# Shaping a nanobody against a DUF1844 protein

The starting design is a nanobody (VHH) whose three binding loops, CDR1 to CDR3, rest on helices and loops of a DUF1844 domain-containing protein from a Planctomycetota bacterium. All structures here are computer models, and every effect on binding is predicted from them rather than measured.

Target sequence: MSDTVPPATFLNFLSGLASQALMQFGEIPSPITGERAVNPAYARYTVQLLEVLAQKTAGNRSPEEETYLMAMLTDLRSRLELLPPAERP

Starting nanobody: QVQLQESGGGLVQAGGSLRLSCAASGRDLSIDFVGWYRQAPGKERELVATITFFGYTSYADSVRGRFTIARDNAKNTVYLQMNSLNPEDTAVYYCNAYVLNIAESKIEQYWGQGTQVTVSS

Here is the predicted structure of the unmutated complex.
Amino acid sequence: MSDTVPPATFLNFLSGLASQALMQFGEIPSPITGERAVNPAYARYTVQLLEVLAQKTAGNRSPEEETYLMAMLTDLRSRLELLPPAERP
Amino acid sequence: QVQLQESGGGLVQAGGSLRLSCAASGRDLSIDFVGWYRQAPGKERELVATITFFGYTSYADSVRGRFTIARDNAKNTVYLQMNSLNPEDTAVYYCNAYVLNIAESKIEQYWGQGTQVTVSS
Repeated sequence: MSDTVPPATFLNFLSGLASQALMQFGEIPSPITGERAVNPAYARYTVQLLEVLAQKTAGNRSPEEETYLMAMLTDLRSRLELLPPAERP
Repeated sequence: QVQLQESGGGLVQAGGSLRLSCAASGRDLSIDFVGWYRQAPGKERELVATITFFGYTSYADSVRGRFTIARDNAKNTVYLQMNSLNPEDTAVYYCNAYVLNIAESKIEQYWGQGTQVTVSS
């Protein structure tokens, strides 16, 4: 396993959550199994985490962070609308 | 527009080494996931190695201990170091990445065109 630690930035954190959401949407294969699987409940939860971050950081984001977060959320929200209704969280 | 370019493939004898590179060009708004896949003639494309945002790596069992994936953020490039190569590693190797297209507000998947690796004897 690589011992690489990425720089601790808000953009890097957001990028990681987006890849996690894509994995839960079945777009990116699991790094453990190599297989794709859709987990609607966790996909919805991960997007909700991004919404919470957007709320908690409102007014405290750089222009780059703002642009990235809003574009990312727009894409992920549209993916949520294509999922079947989630089972109870 | 984003393009992925693989390089570093070629012909090598069994036991040898190669280093593949995947360079991204265009506006770089990548989602923090890069995967290397390979496809041998007559076989399905299979996942070889991945690297994530936190620097965690994963490897297919067939390459564990022999291949290493790494990234160089300054050059926007991901590498696959392949050691102790054997004829079963012969395949076209493809890199795969996801990029946030700000203008379209869409996360888009991109594949490179592939680079041939041939391991003799």

Numbering runs sequentially along each chain, without an antibody scheme. CDR1 lies against the target's Ser15, Ala18 and Ser19, and reaches its Ile28–Pro29 loop through Phe33. CDR2 covers target Pro6, Asn12, Gly16 and Pro31. In CDR3, Tyr98 meets target Leu22, Glu27 and Ile28, while Leu100, Ile102, Ser105 and Ile107 follow the target helix from Thr67 to Arg79.

Mutations are always in the nanobody. Each design is built on and compared with the reference, the best design so far.

## Design 1

What happens with p.Ile31Leu in CDR1, p.Phe53Trp in CDR2 and p.Leu100Tyr in CDR3? The design scores far below the starting reference.

In the reference, Ile31 rests on target Ala18 and Ser19, Phe53 on target Asn12, Phe13 and Gly16, and Leu100 on target Tyr68, Ala71 and Met72. The larger rings may crowd these helix surfaces, but there is no reliable model of the new complex to check.

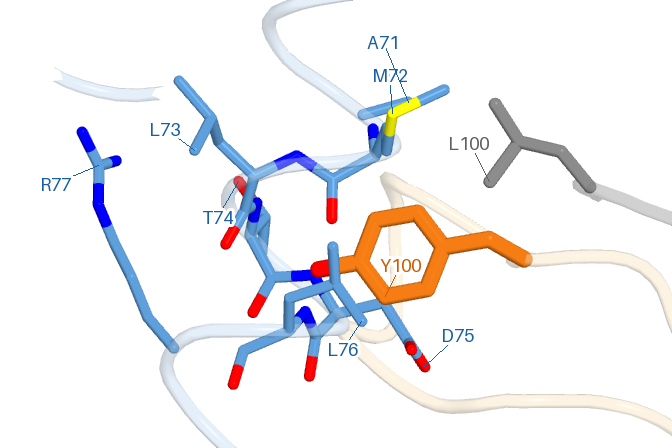
p.Leu100Tyr is overlaid on the earlier pose near target Ala71, Met72 and Asp75, with the old side chain gray, the new one orange and target residues blue. Dashes in these pictures mark polar contacts in a single prediction; the text follows the consensus of the predictions, so the two can differ.

## Design 2

How does the nanobody respond to p.Asp32Leu in CDR1, p.Phe54Tyr in CDR2, and p.Ile102Ala and p.Glu108Gly in CDR3? Predicted affinity increases, and this design becomes the reference.

Asp32 touched only target Ser15. Leu32 also reaches target Ser19 and Leu22, so a nonpolar side chain plausibly suits this spot better than a charge. Tyr54 keeps target Pro6 and adds Gly16. Ala102 holds target Tyr68 but releases Thr67, and position 108 has no lasting contact either way. The four contributions cannot be separated.

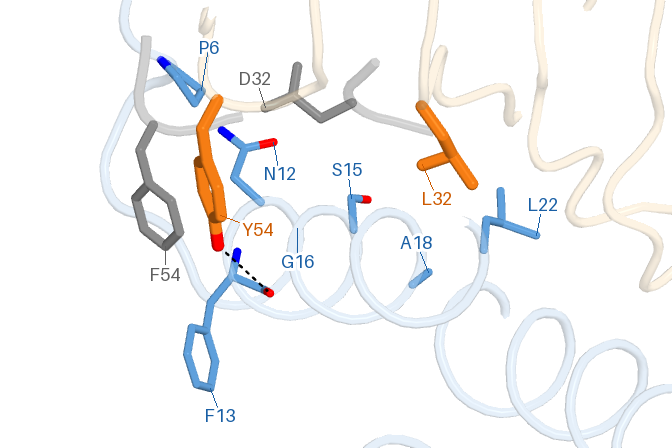
p.Phe54Tyr and p.Asp32Leu are shown with target Pro6, Ser15, Gly16 and Leu22.

## Design 3

What follows from p.Tyr56Pro in CDR2 and p.Ile107Ser in CDR3? The pair is predicted to diminish binding sharply.

The pose shifts, and Pro56 lacks the tyrosine's contact with target Pro31. Ser107 keeps the backbone hydrogen bonds to target Asp75 and Arg79 and adds side-chain ones, but loses isoleucine's packing against target Leu22, Asp75 and Leu76. Extra polar bonds seem a poor exchange for the nonpolar contacts lost.

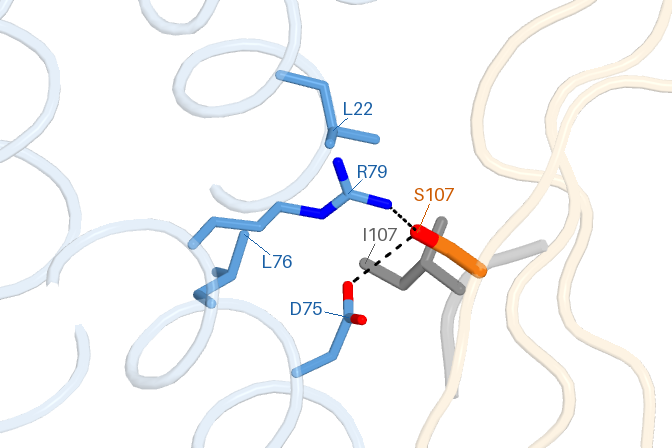
p.Ile107Ser is shown with target Leu22, Asp75, Leu76 and Arg79.

## Design 4

How do p.Tyr54Leu and p.Tyr56Phe in CDR2 fare alongside p.Ile107Val in CDR3? They underperform badly in silico.

The mutations remove a ring from target Pro6 and Gly16, a hydroxyl near target Pro31, and one carbon beside target Leu22 and Leu76. Each leaves less to fill its site, but no dependable pose emerges, so the cause stays open.

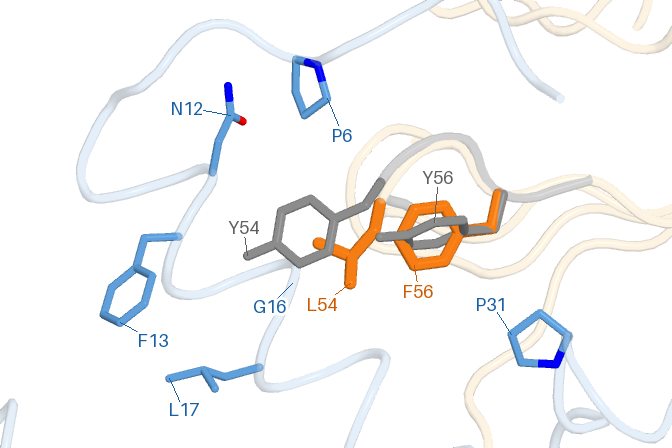
p.Tyr54Leu and p.Tyr56Phe are overlaid on the earlier pose near target Pro6, Gly16 and Pro31.

## Design 5

What do p.Ser30His in CDR1, p.Thr57Ser in CDR2 and p.Ile107Gly in CDR3 do together? They are predicted to be strongly deleterious.

The nanobody's Ser30 hydrogen-bonded to target Ser15, whereas His30 leans on target Tyr68. Position 57 loses only a faint contact. Gly107 retains the backbone bonds but has no side chain to pack, probably leaving target Leu22 and Leu76 less covered. The pose shifts, and new hydrogen bonds to target Glu27 and Asp75 do not compensate.

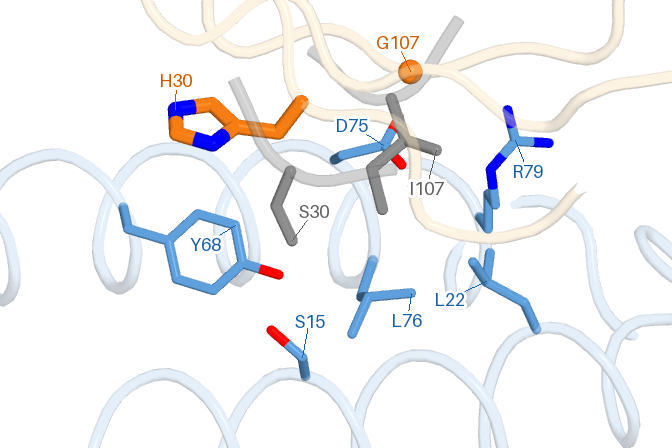
p.Ile107Gly and p.Ser30His are shown with target Ser15, Leu22, Tyr68 and Leu76.

## Design 6

What comes of p.Thr50Tyr and p.Tyr56Asp, both in CDR2? The design outperforms the reference in silico and replaces it.

Thr50 made no lasting contact. Tyr50 lies against target Pro29 and Pro31 and hydrogen-bonds to the backbone of target Ser30, while Asp56 only grazes the proline that Tyr56 covered. Aromatic rings pack well on prolines, so position 50 may simply be the better place for one. The nanobody's Arg71 also gains a bond to the backbone of target Thr4.

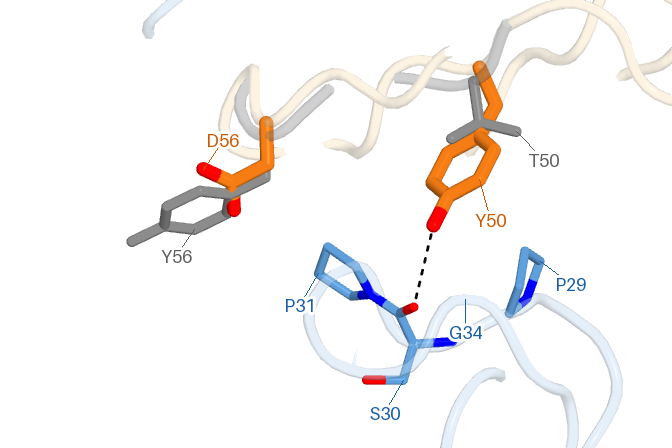
p.Thr50Tyr and p.Tyr56Asp are shown with target Pro29, Ser30 and Pro31.

## Design 7

What is the effect of p.Val99Ile and p.Ala103Gly in CDR3? They are predicted to be neutral, and the reference stays.

Neither position holds a steady contact before or after, which fits the result. The bond from the nanobody's Arg71 to target Thr4 disappears, apparently at little cost.

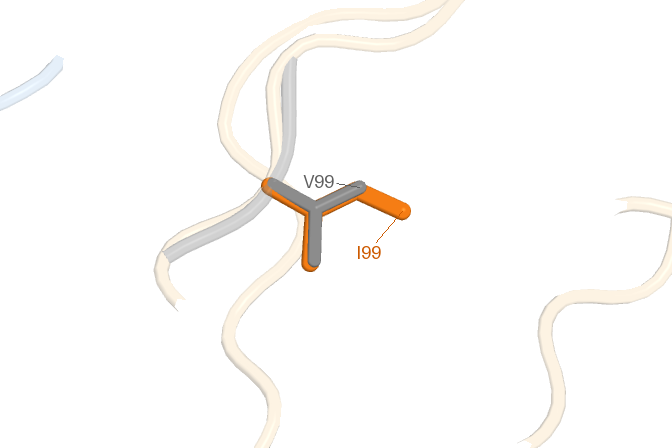
p.Val99Ile is shown with no target residue near enough to draw.

## Design 8

Where does p.Leu32Tyr in CDR1 lead when combined with p.Ala102Asp, p.Ser105Asn and p.Ile107Val in CDR3? Predicted affinity decreases steeply.

Tyr32 adds target Ala18 but loses the backbone bond to target Ser19. Asp102 adds target Thr67, and Asn105 keeps target Ala71 and Thr74. Val107 no longer reaches target Leu76, and the nanobody's Tyr98 leaves target Leu22. Poorer packing around these two leucines is a plausible cause, though no mutation is isolated.

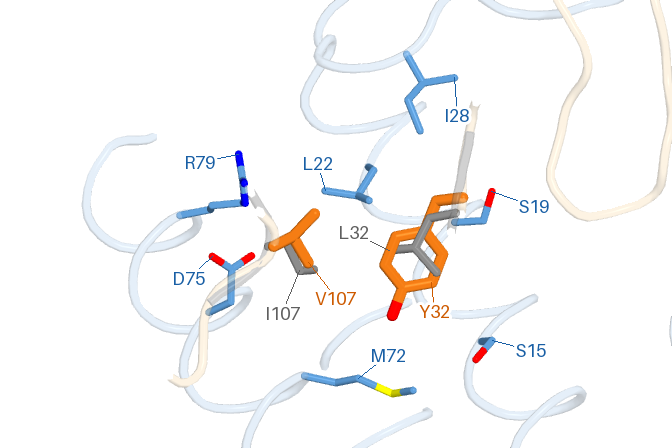
p.Leu32Tyr and p.Ile107Val are shown with target Ser15, Ser19, Leu22 and Asp75.

## Design 9

How does p.Asp56Leu in CDR2 work with p.Tyr98Ile and p.Ile107Asn in CDR3? The result scores far below the reference.

No trustworthy pose is found. Asp56 only brushed target Pro31, but Tyr98 packed against target Leu22, Glu27 and Ile28 and hydrogen-bonded to Glu27, bonds an isoleucine side chain cannot make. Asn107 would also bring a polar amide to a largely nonpolar site. Either CDR3 change could be responsible.

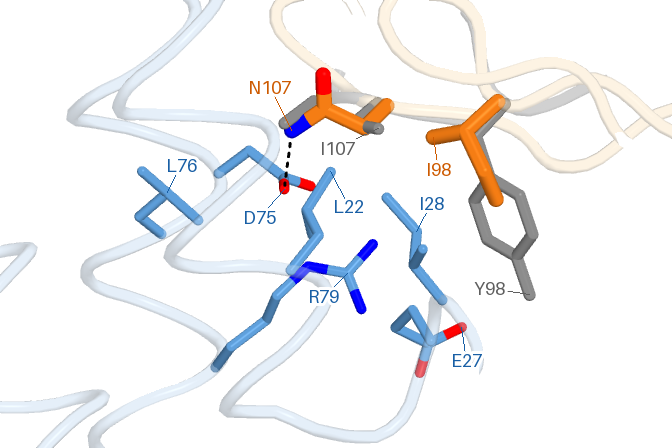
p.Ile107Asn and p.Tyr98Ile are shown with target Leu22, Glu27, Ile28 and Leu76.

## Design 10

What results from p.Ser30Arg, p.Leu32Ile and p.Phe33Leu in CDR1, plus p.Thr52Ala in CDR2? The design scores about level with the reference and is not kept.

Arg30 adds target Leu11 and Asn12, and Ile32 adds target Ala18 but drops the backbone bond to Ser19. Leu33 trades target Pro29 for Leu22 and Met23, and Ala52 leaves target Pro31. The nanobody's Tyr50 loses target Pro29 and its bond to target Ser30, while framework Leu47 moves onto both prolines. Gains and losses appear to cancel.

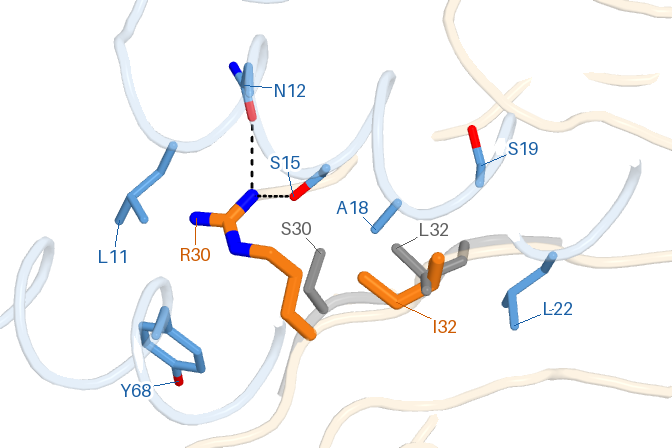
p.Leu32Ile and p.Ser30Arg are shown with target Leu11, Asn12, Ala18 and Leu22.

## Design 11

What happens on combining p.Ser30Ile in CDR1, p.Tyr50Thr in CDR2 and p.Ile107Glu in CDR3? The set is predicted to diminish binding greatly.

Ile30 gains target Leu11 but loses the hydrogen bond to Ser15, and Thr50 gives up the target's proline loop. Glu107 preserves isoleucine's contacts, yet places a negative charge beside target Asp75. Repulsion and the missing ring may both contribute, and the pose shifts.

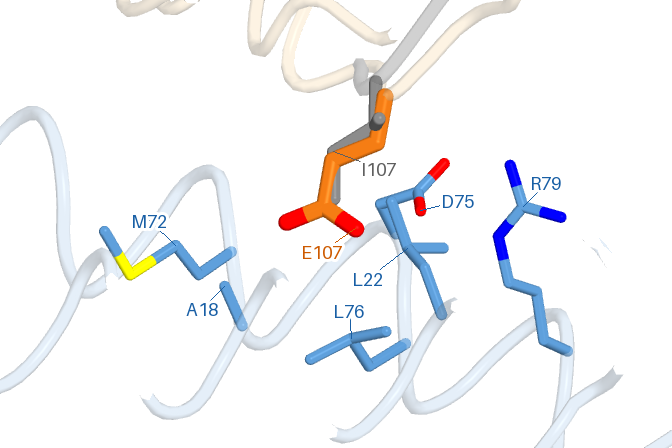
p.Ile107Glu is shown with target Leu22, Asp75, Leu76 and Arg79.

## Design 12

How do p.Leu29Tyr in CDR1 and p.Asn101Asp and p.Gln109Glu in CDR3 perform? They are predicted to boost binding, and all three pass into the new reference.

Leu29 offered only a backbone bond to target Tyr68. Tyr29 keeps it, packs against target Leu11, Glu64 and Tyr68, and adds hydrogen bonds to target Glu64 and Ser15. The nanobody's Arg27 forms a salt bridge with target Glu64, although its Asp28, Ser30 and Ala102 each lose a contact. Positions 101 and 109 remain without steady contacts, making the tyrosine the likeliest contributor, though it is not tested alone.

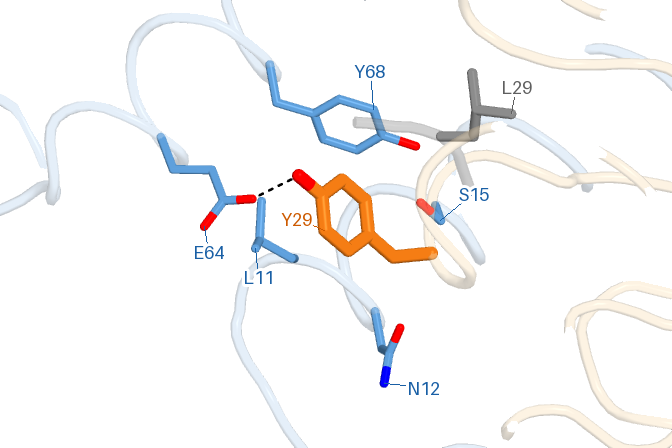
p.Leu29Tyr is shown with target Leu11, Ser15, Glu64 and Tyr68, the old binder overlaid on the new pose.

## Design 13

What do p.Leu32Ile in CDR1 and p.Tyr50Thr and p.Phe53Ile in CDR2 bring? Predicted affinity decreases substantially.

Ile32 adds target Ala18 and Ser19, but Thr50 merely skims target Pro29. Phe53 spanned target Pro6, Asn12, Ser15 and Gly16, whereas Ile53 reaches only Ser15. The pose shifts and the nanobody's Arg27 loses its salt bridge. Since Ile32 appeared in the neutral design 10, the two lost rings are the stronger suspects.

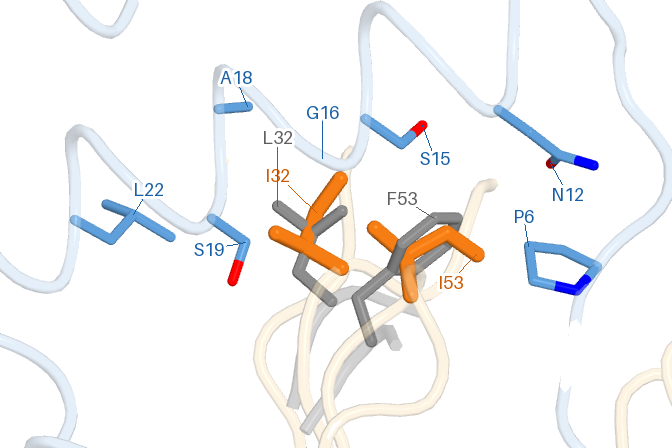
p.Phe53Ile and p.Leu32Ile are shown with target Pro6, Asn12, Ser15, Gly16 and Leu22.

## Design 14

What is the outcome of p.Leu32Arg in CDR1 with p.Tyr98Met in CDR3? The pair underperforms by a wide margin in silico.

Arg32 makes no lasting contact where leucine touched target Ser15 and Leu22, suggesting that a long, charged side chain fits poorly. Met98 keeps target Leu22 but loses Ile28 and all contact with Glu27, probably for lack of tyrosine's ring and hydroxyl.

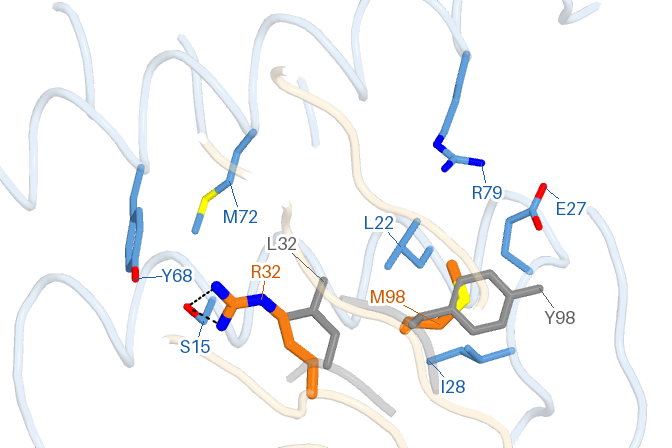
p.Tyr98Met and p.Leu32Arg are shown with target Ser15, Leu22, Glu27 and Ile28.

## Design 15

How does p.Phe33Tyr in CDR1 combine with p.Tyr50His, p.Tyr54Val and p.Gly55Trp in CDR2? The combination is predicted to be highly deleterious.

Tyr33 keeps target Ile28 and Pro29. His50 holds target Pro29 but loses Ser30 and Pro31, and Val54 leaves target Gly16. Trp55 gains target Thr4, Val5 and Pro6, which glycine did not reach, yet the nanobody's Arg27 and Tyr29 lose contacts. Added bulk at the edge does not seem to offset these losses.

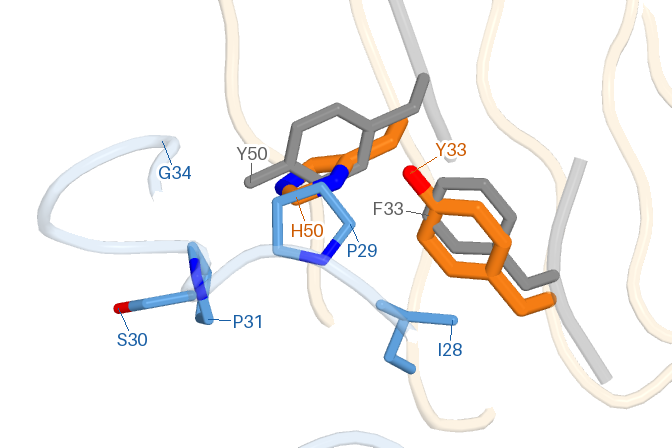
p.Tyr50His and p.Phe33Tyr are shown with target Ile28, Pro29, Ser30 and Pro31.

## Design 16

What follows from p.Leu32Ile in CDR1, p.Gly55Ala in CDR2, and p.Leu100Ile and p.Ser105Ala in CDR3? The design scores below the reference.

Ile32 again adds target Ala18 and Ser19, and Ala55 reaches target Thr4. Ile100 swaps target Ala71 for Ser15, Ala105 loosens its hold on target Ala71 and Thr74, and the nanobody's Tyr29 loses its backbone bond to target Tyr68. A poorer fit along this helix may outweigh the additions.

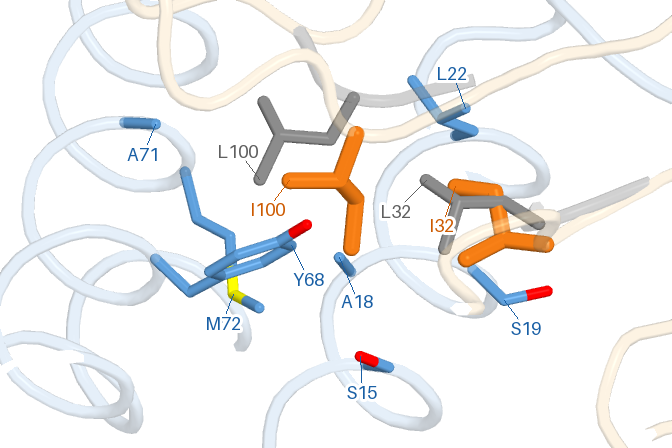
p.Leu32Ile and p.Leu100Ile are shown with target Ser15, Leu22, Tyr68, Ala71 and Met72.

## What this target wants

Design 12 is the best overall. It carries the mutations of designs 2, 6 and 12, has a confidently modelled interface, and scores far above the start.

Final nanobody: QVQLQESGGGLVQAGGSLRLSCAASGRDYSILFVGWYRQAPGKERELVAYITFYGDTSYADSVRGRFTIARDNAKNTVYLQMNSLNPEDTAVYYCNAYVLDAAESKIGEYWGQGTQVTVSS

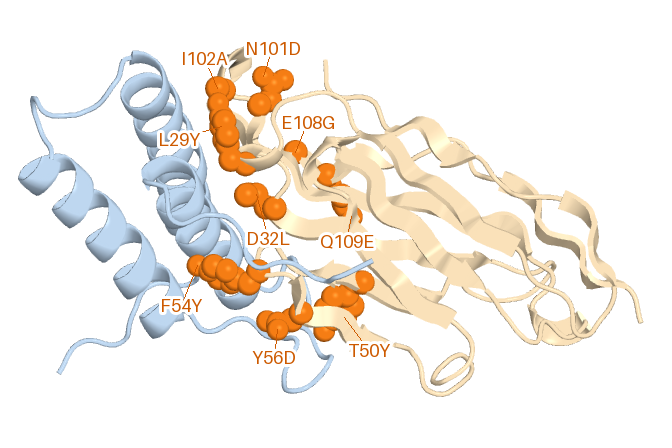
The final complex shows the target in pale blue, the nanobody in pale orange and side chains that differ from the start as orange spheres.

Because mutations came in groups, these preferences are inferences. The predictions favor aromatic rings at several nanobody positions: Tyr29 between target Leu11, Glu64 and Tyr68; Tyr50 on target Pro29 and Pro31; Phe53 and Tyr54 around target Gly16; and Tyr98 at target Glu27 and Ile28. Arg27 supplies a positive partner for target Glu64.

They also favor nonpolar packing from Leu32 and Ile107 around target Leu22, Phe33 on the target's loop, and Leu100 on target Tyr68, Ala71 and Met72, with Ser105 alongside. Every design that replaces Ile107 scores far lower, even with valine.

The predictions argue against charge at positions 32 and 107, against smaller side chains in place of the rings at 50, 53, 54 and 98, and against trading established packing for extra hydrogen bonds or contacts at the edge.